# Shaping a nanobody against a KTSC domain-containing protein

The target is a KTSC domain-containing protein.

Target sequence: MKLINAEENLTAEVTLNGQLLTVRTLLADGGELTGWNYDYAAEGFDPEYAAEAYAYEITRYERAGYAKV

Starting nanobody: QVQLVESGGALVQPGGSLRLSCAASGFTSSRIVVRWYRQAPGKEREWVAAIIVDIGVTTYEDSVKGRFTISRDDARNTVYLQMNSLKPEDTAVYYCAAYPFIPPPPPNLKPPKPHWGQGTQVTVSS

Modelled complex:
């Protein structure tokens, strides 16, 4: 999922590949401002927890002024 | 003490509707997840739907999408499962489960243990 904050000229990339959640905030030039990932399966969480965390992150960005593209 | 109480299970005809309730008490944080599971006789328990209660974010298992809706009351201590277009395959004991939601990335913590309700029987039969 890609989200854009047009006022701040920032892009968020939030992806769930299996149970690997990856979250990145990108500058306009494509440089990474922040980024992290977390593998829920490696830590013993169930798949539903990873899906809930993914939906939580999407919502958090939307409430911070990002819009899905 | 954390307590979950399901209610609303009944016998209904195919195509009918039911609303299940999960009353939650004893949590000290609004940051919880409530999930619905179901278990049919002779089958493993399966996940149905979930809500992150404080922010209202919902997720659904594919076979119930468009038929089931999970929601919460204004006080956020009761979670509902509205079940429409019920089929015989939906016959099961429905359980709610709840646990603390740790915003990602979680600090070095073990997965939280869920608290379970007692279950409520839903039977879809002519």
């Amino acid at each position: 999922m890609k989200l854009i904050n047009a006022e701040e000229n920032l892009t968020a990339e939030v992806t769930l590949n299996g149970q690997l959640l990856t979250v990145r905030t990108l500058l306009a030039d494509g440089g990474e401002l922040t980024g992290w990932n977390y593998d829920y399966a490696a830590e013993g969480f169930d798949p539903e927890y990873a899906a809930e965390a993914y939906a939580y992150e999407i919502t958090r960005y939307e409430r911070a002024g990002y819009a899905k593209v | 003490q954390v307590q979950l109480v399901e209610s609303g299970g009944a016998l209904v005809q195919p195509g009918g509707s039911l609303r299940l309730s999960c009353a939650a008490s004893g949590f000290t944080s609004s940051r919880i997840v409530v999930r619905w599971y179901r278990q049919a006789p002779g089958k493993e328990r399966e996940w149905v739907a979930a809500i992150i209660v404080d922010i209202g974010v919902t997720t659904y298992e594919d076979s119930v999408k468009g038929r089931f809706t999970i929601s919460r009351d204004d006080a956020r201590n009761t979670v509902y499962l509205q079940m429409n277009s019920l089929k015989p395959e939906d016959t099961a004991v429905y359980y709610c489960a709840a646990y603390p939601f740790i915003p990602p990335p979680p600090p070095n913590l073990k997965p939280p243990k869920p608290h379970w309700g007692q279950g409520t029987q839903v039977t879809v039969s002519s």

All structures and binding outcomes here are predicted by computer rather than measured in a lab.

## The acidic patch and its aromatic neighbours

Trial 1 changes the binder's Arg35 to Tyr and Pro105 to Phe (numbered sequentially, not by an antibody scheme). Arg35, in CDR1, forms salt bridges with the target's Asp46 and Glu52 and rests against its Glu48. Pro105, in CDR3, lies on target Trp36 and Tyr38. The variant scores far below the starting design, which remains the running best. No reliable bound structure emerges. Lost charge pairing is a plausible cause, though the bulkier ring at 105 could also contribute.

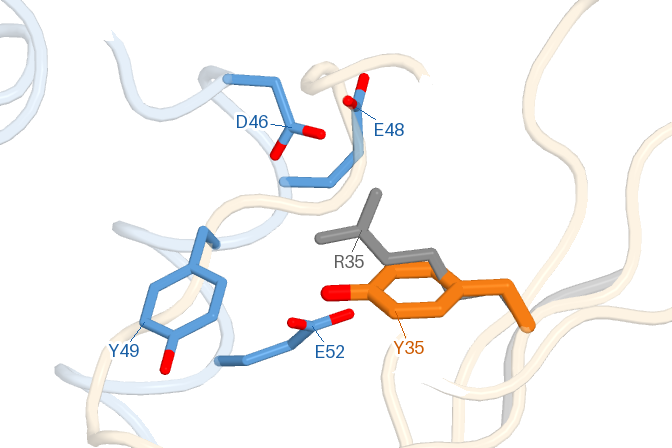
Arg35 to Tyr, overlaid on the earlier pose, with the old side chain gray, the new one orange, and target Asp46, Glu48, Tyr49 and Glu52 blue. In every panel, a dashed line is a polar contact in that particular model; a bond that most other predictions lack is treated as absent in the text.

Trial 2 pairs Arg35 to Glu with Tyr99 to Phe. The binder's Tyr99, in CDR3, touches target Tyr49 and hydrogen-bonds to Glu52, a partner it shares with Arg35. This pair scores far below the running best and cannot be placed on the target with confidence. Glutamate brings a negative charge toward acidic residues, and phenylalanine lacks the hydroxyl needed for the hydrogen bond, so either could hurt.

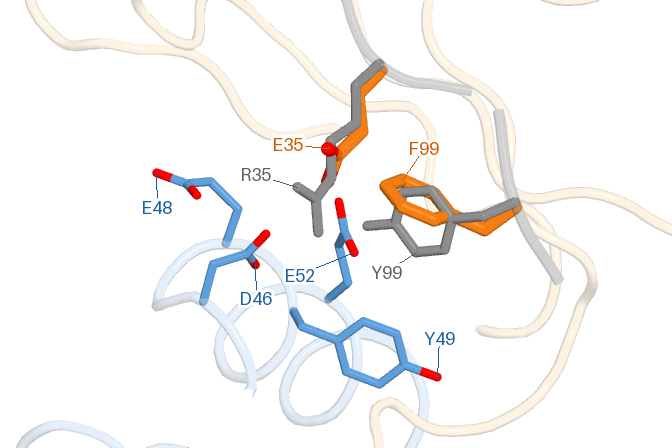
Arg35 to Glu and Tyr99 to Phe, overlaid on the earlier pose beside target Asp46, Glu48, Tyr49 and Glu52.

Trial 3 changes Phe101 to Ile in CDR3, where the ring sits against Tyr49, Glu52, Ala53 and Tyr56 on a target helix. The result scores below the running best. Ile101 reaches only Tyr56. The binder gains a hydrogen bond from Asp54 to target Tyr56 and a contact from Pro104 to target Tyr40, but loses others, including the backbone hydrogen bond between its Ile55 and target Arg63. A broad, flat ring probably covers this helix better than a smaller, branched side chain.

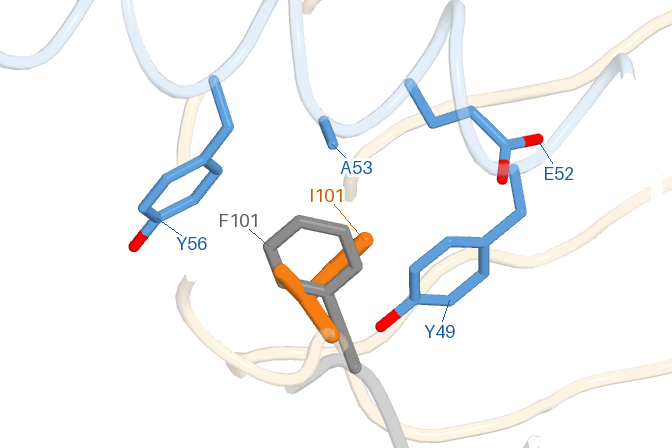
Phe101 to Ile, with target Tyr49, Glu52, Ala53 and Tyr56.

In trial 4, Arg35 to Gln accompanies Tyr99 to Phe, again altering the side chains that bond to target Glu52. The design scores far below the running best, with no dependable binding geometry. Glutamine is neutral, so charge repulsion is not needed for a large drop. The missing positive charge, the missing hydroxyl or both may be responsible.

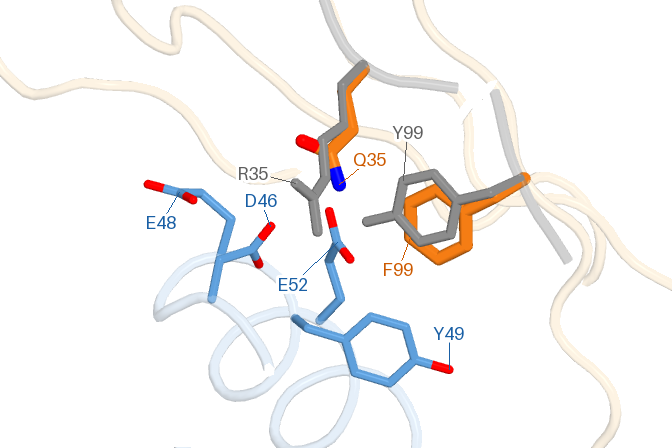
Arg35 to Gln and Tyr99 to Phe, overlaid on the earlier pose beside target Asp46, Glu48, Tyr49 and Glu52.

Trial 5 combines Val57 to Gln with Phe101 to Val. Val57, in CDR2, touches the target's Ala55 and Thr59, further along the helix that Phe101 covers. Together they score far below the running best, and the modelled complex is uncertain. Valine offers even less surface than isoleucine at 101, while glutamine puts a longer, polar chain at 57. Their effects cannot be separated.

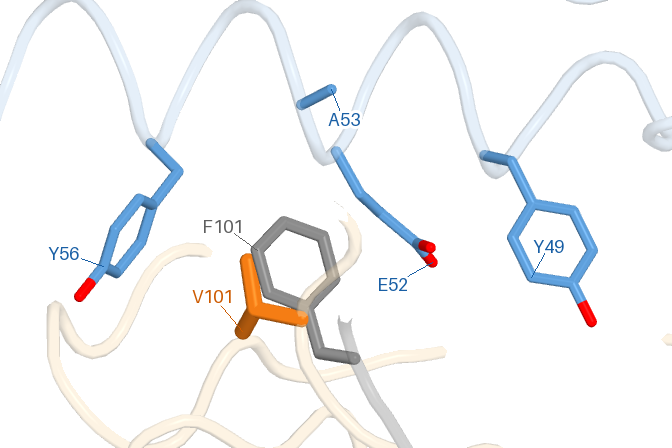
Phe101 to Val, with target Tyr49, Glu52, Ala53 and Tyr56.

Trial 6 changes Phe101 to Lys and Lys110 to Met. Unlike the well-packed Phe101, the binder's Lys110 only grazes target Phe45. This variant scores far below the running best and has no convincing docked arrangement. Losing the ring is the likelier cause, since a flexible, charged chain is a poor stand-in for its flat face, but Met110 is not tested alone.

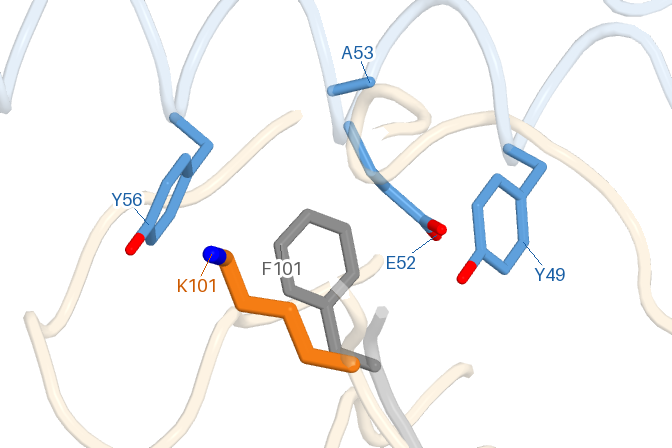
Phe101 to Lys, overlaid on the earlier pose beside target Tyr49, Glu52, Ala53 and Tyr56.

Trial 7 makes one substitution, Pro105 to Val, where the binder meets Trp36 and Tyr38 on a target strand. It scores below the running best. Val105 makes no lasting contact, and neighbouring Pro104 loses touch with target Leu21 and Glu57. Proline restricts the backbone and stacks well on aromatic rings, so it probably both shapes this loop and supplies part of its contact surface.

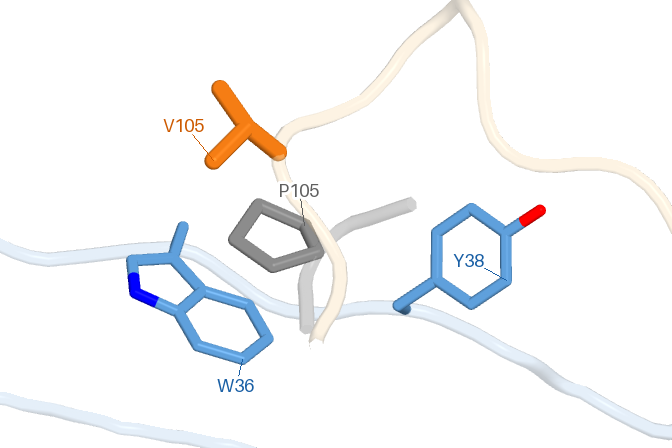
Pro105 to Val, with target Trp36 and Tyr38.

## CDR1 and CDR2 around target Glu52

Trial 8 changes only Arg35 to His, replacing the salt-bridge partner of target Asp46 and Glu52. The variant scores far below the running best, and its position on the target is unresolved. A change at 35 is therefore enough for a large loss. Histidine is shorter than arginine and mostly uncharged at neutral pH, so it likely cannot bridge these acids.

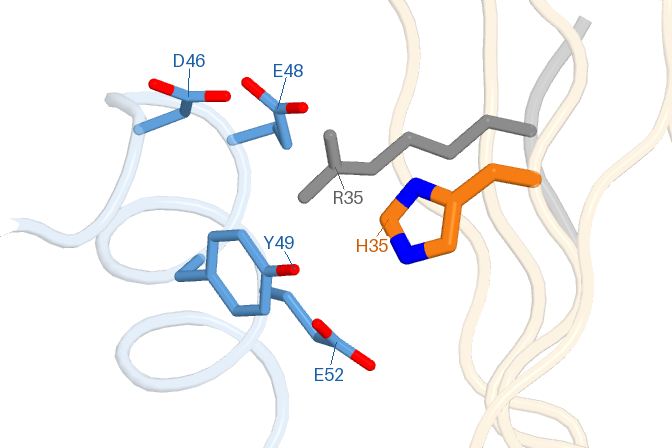
Arg35 to His, with target Asp46, Glu48, Tyr49 and Glu52.

Trial 9 brings Val33 to His in CDR1 and Ile52 to Val in CDR2. Both original residues press against target Glu52, and Ile52 also meets target Tyr56. The pair scores far below the running best, without a trustworthy model of the complex. Histidine may crowd the space around Glu52, or valine may leave a gap, and this trial alone cannot distinguish the two.

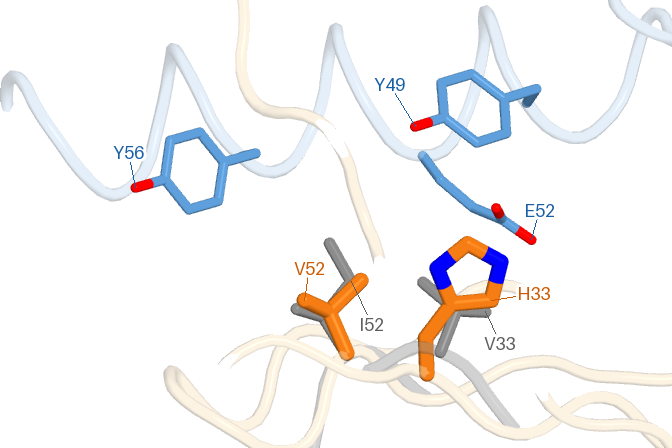
Val33 to His and Ile52 to Val, with target Tyr49, Glu52 and Tyr56.

Trial 10 joins Arg35 to Gly, at the acidic patch, with Ile55 to Leu. The binder's Ile55 lies against target Tyr56, Thr59 and Arg63 and makes a backbone hydrogen bond to that arginine. The result scores far below the running best, and no clear binding mode is predicted. Removing the side chain at 35 could explain the whole drop, so little can be concluded about leucine.

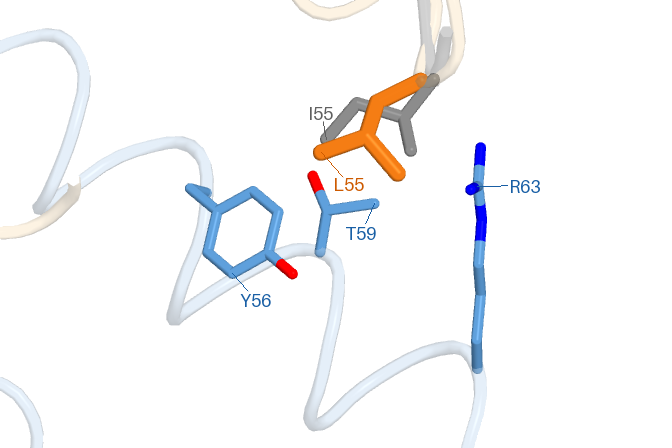
Ile55 to Leu, overlaid on the earlier pose beside target Tyr56, Thr59 and Arg63.

Trial 11 tests Arg35 to Ile alone, opposite the target's Asp46, Glu48 and Glu52. It scores far below the running best and yields no reliable placement. Isoleucine offers these acids neither charge nor hydrogen bonds. Taken with the histidine result, this suggests that the site depends on arginine's charge and reach.

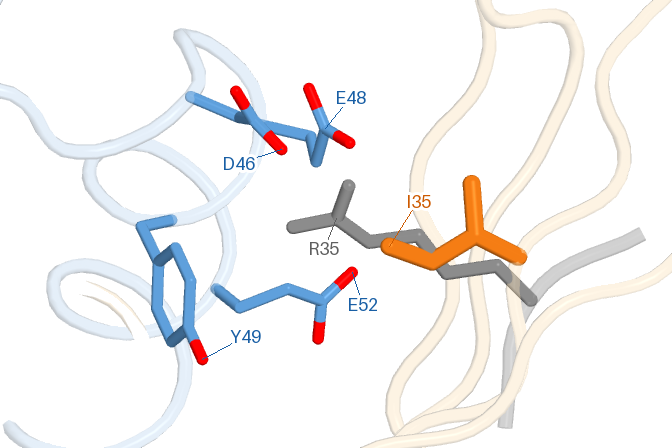
Arg35 to Ile, with target Asp46, Glu48, Tyr49 and Glu52.

## CDR3 between strand and helix

Trial 12 changes Pro104 to Arg. This proline nestles among the target's Leu21, Trp36, Ala53, Tyr56 and Glu57. The variant scores above the starting design and becomes the running best.

Arg104 keeps only the Trp36 contact, but its surroundings adjust. The binder's Pro103 gains a backbone hydrogen bond to target Tyr40, and its Arg31 gains a hydrogen bond to target Tyr56. Pro105 trades target Trp36 for Tyr40, while Pro106 leaves target Tyr38. No salt bridge appears for the new arginine, so the benefit may come from letting the loop settle differently once this proline is gone.

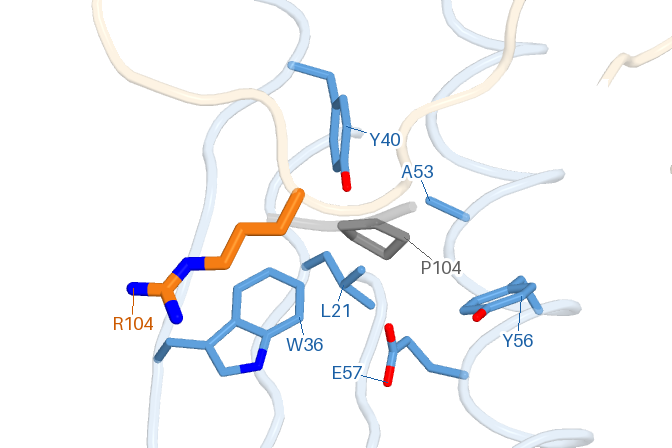
Pro104 to Arg, with target Leu21, Trp36, Tyr40, Ala53, Tyr56 and Glu57.

## Along the target helix

Trial 13 adds Ile52 to Val and Pro114 to Leu to the design carrying Arg104. Ile52 touches target Glu52 and Tyr56, whereas Pro114, in CDR3, has no consistent target contact. The combination scores above the running best, and both substitutions are carried forward.

Val52 retains only Tyr56, Leu114 makes no steady contact, and the binder's framework Arg72 now lies near the like-charged target Arg63. These contacts do not explain the gain, and neither substitution can claim it alone. Valine is at least tolerated here, which points to His33 as the likelier problem in trial 9.

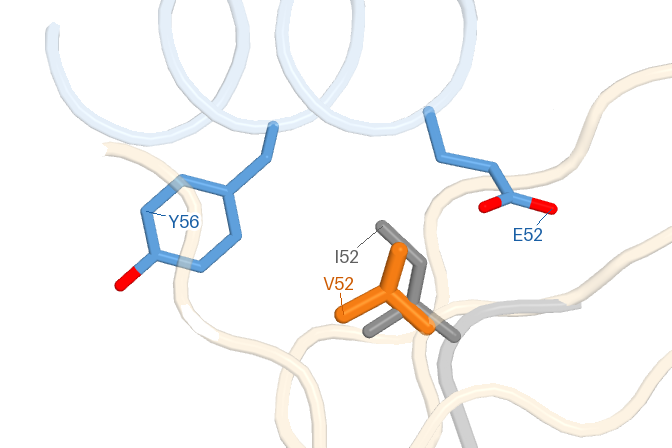
Ile52 to Val, with target Glu52 and Tyr56.

Trial 14 changes Arg35 to Asn and Tyr99 to Met. In the running best, Arg35 still pairs with target Asp46 and Glu52, and Tyr99 still touches target Tyr49 and bonds to Glu52. The variant scores far below that design, with no credible bound arrangement. Asparagine is short and neutral, and methionine has neither ring nor hydroxyl, so the polar network around Glu52 probably comes apart.

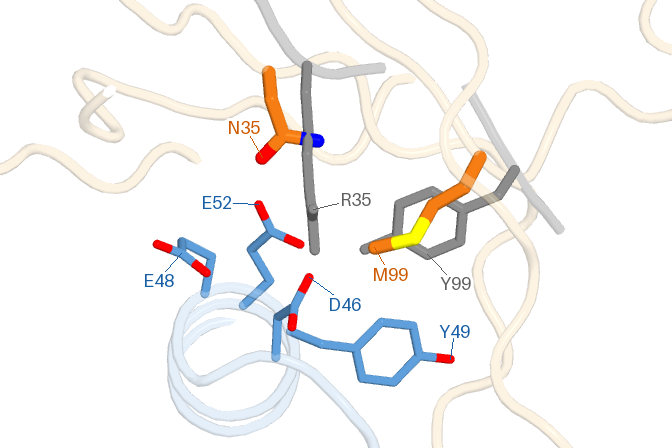
Arg35 to Asn and Tyr99 to Met, with target Asp46, Glu48, Tyr49 and Glu52.

Trial 15 makes two CDR2 substitutions, Ile55 to Val and Val57 to Ala. Ile55 contacts target Tyr56, Thr59 and Arg63, while Val57 contacts target Ala55 and Thr59. This design scores above the running best and takes its place.

Val55 stops packing against Arg63 but keeps the backbone hydrogen bond and its other partners, and Ala57 touches the same residues as before. The binder's own Thr59 now meets target Glu52. In CDR3, Arg104 gains contact with target Tyr38, and Pro105 forms a backbone hydrogen bond to that tyrosine while leaving target Tyr40. Smaller side chains may let CDR2 sit closer to the helix, although the credit belongs to the pair.

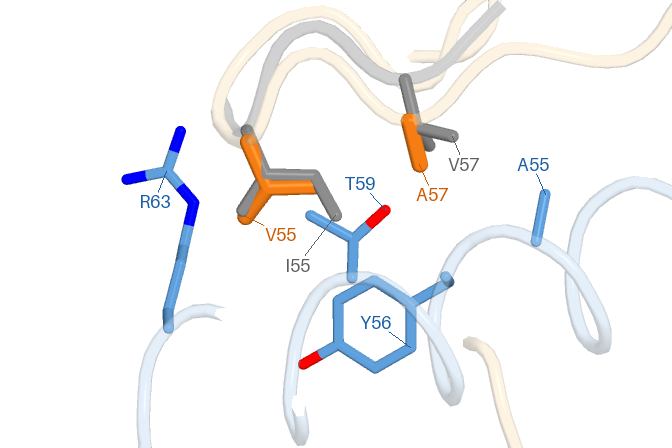
Ile55 to Val and Val57 to Ala, with target Ala55, Tyr56, Thr59 and Arg63.

Trial 16 combines Ala57 to Leu with Asn108 to Arg. Ala57 rests on target Ala55 and Thr59, and Asn108, in CDR3, just brushes target Glu43. The pair scores far below the running best. Leu57 touches target Ala55 and Tyr56, and Arg108 still hardly reaches Glu43. The binder's Thr59 loses target Ala51 and Glu52, and its Arg31 no longer packs against Tyr56. Leucine may wedge CDR2 away from the helix, which fits the trials with glutamine and alanine there, though position 57 never changes alone.

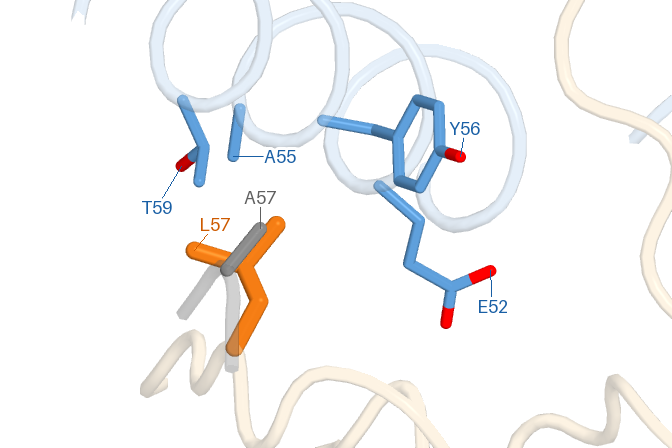
Ala57 to Leu, with target Glu52, Ala55, Tyr56 and Thr59.

## CDR3 beside target Tyr49 and Glu43

Trial 17 changes Ile102 to Arg and Pro107 to Arg. Ile102 makes a backbone hydrogen bond to target Tyr49, and Pro107 has no stable target contact. The variant scores about level with the running best, so neither substitution is kept. Arg102 preserves the hydrogen bond, as a backbone interaction allows. Arg107 lies against target Tyr38 and forms a salt bridge with target Glu43. These additions bring no net predicted benefit, perhaps because lost loop rigidity or the cost of shedding water offsets them.

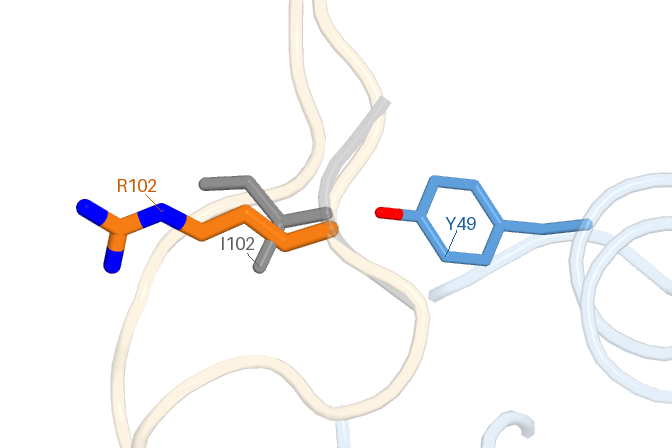
Ile102 to Arg, with target Tyr49.

## The whole interface

The overall best is the design from trial 15, which scores far above the start and has a confidently predicted interface. It carries Ile52 to Val, Ile55 to Val, Val57 to Ala, Pro104 to Arg and Pro114 to Leu.

Final nanobody: QVQLVESGGALVQPGGSLRLSCAASGFTSSRIVVRWYRQAPGKEREWVAAIVVDVGATTYEDSVKGRFTISRDDARNTVYLQMNSLKPEDTAVYYCAAYPFIPRPPPNLKPPKLHWGQGTQVTVSS

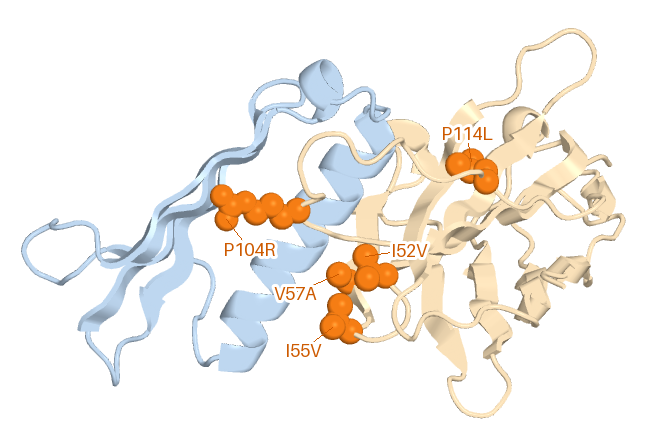
The final complex, with the target pale blue, the binder pale orange, and side chains that differ from the start as orange spheres.

The predictions favor, above all, a long, positively charged side chain facing the target's Asp46 and Glu52. The binder's Arg35 fills that role, and every variant that replaces it scores far below the running best. Nearby, they favor an aromatic ring at binder position 101, spanning the target helix from Tyr49 to Tyr56. Keeping the binder's small Val33 and hydrogen-bonding Tyr99 also looks prudent, although both are changed only alongside other residues.

In CDR3, the predictions favor proline at 105 against target Tyr38 and arginine over proline at 104, so neighbouring prolines need to be judged separately. In CDR2, paired substitutions point toward compact nonpolar residues: valine at 52 and 55, and alanine at 57. The changes to avoid for predicted binding are removing the charge at 35, giving up the ring at 101, replacing the proline at 105 and, more tentatively, adding bulk at 33 or 57.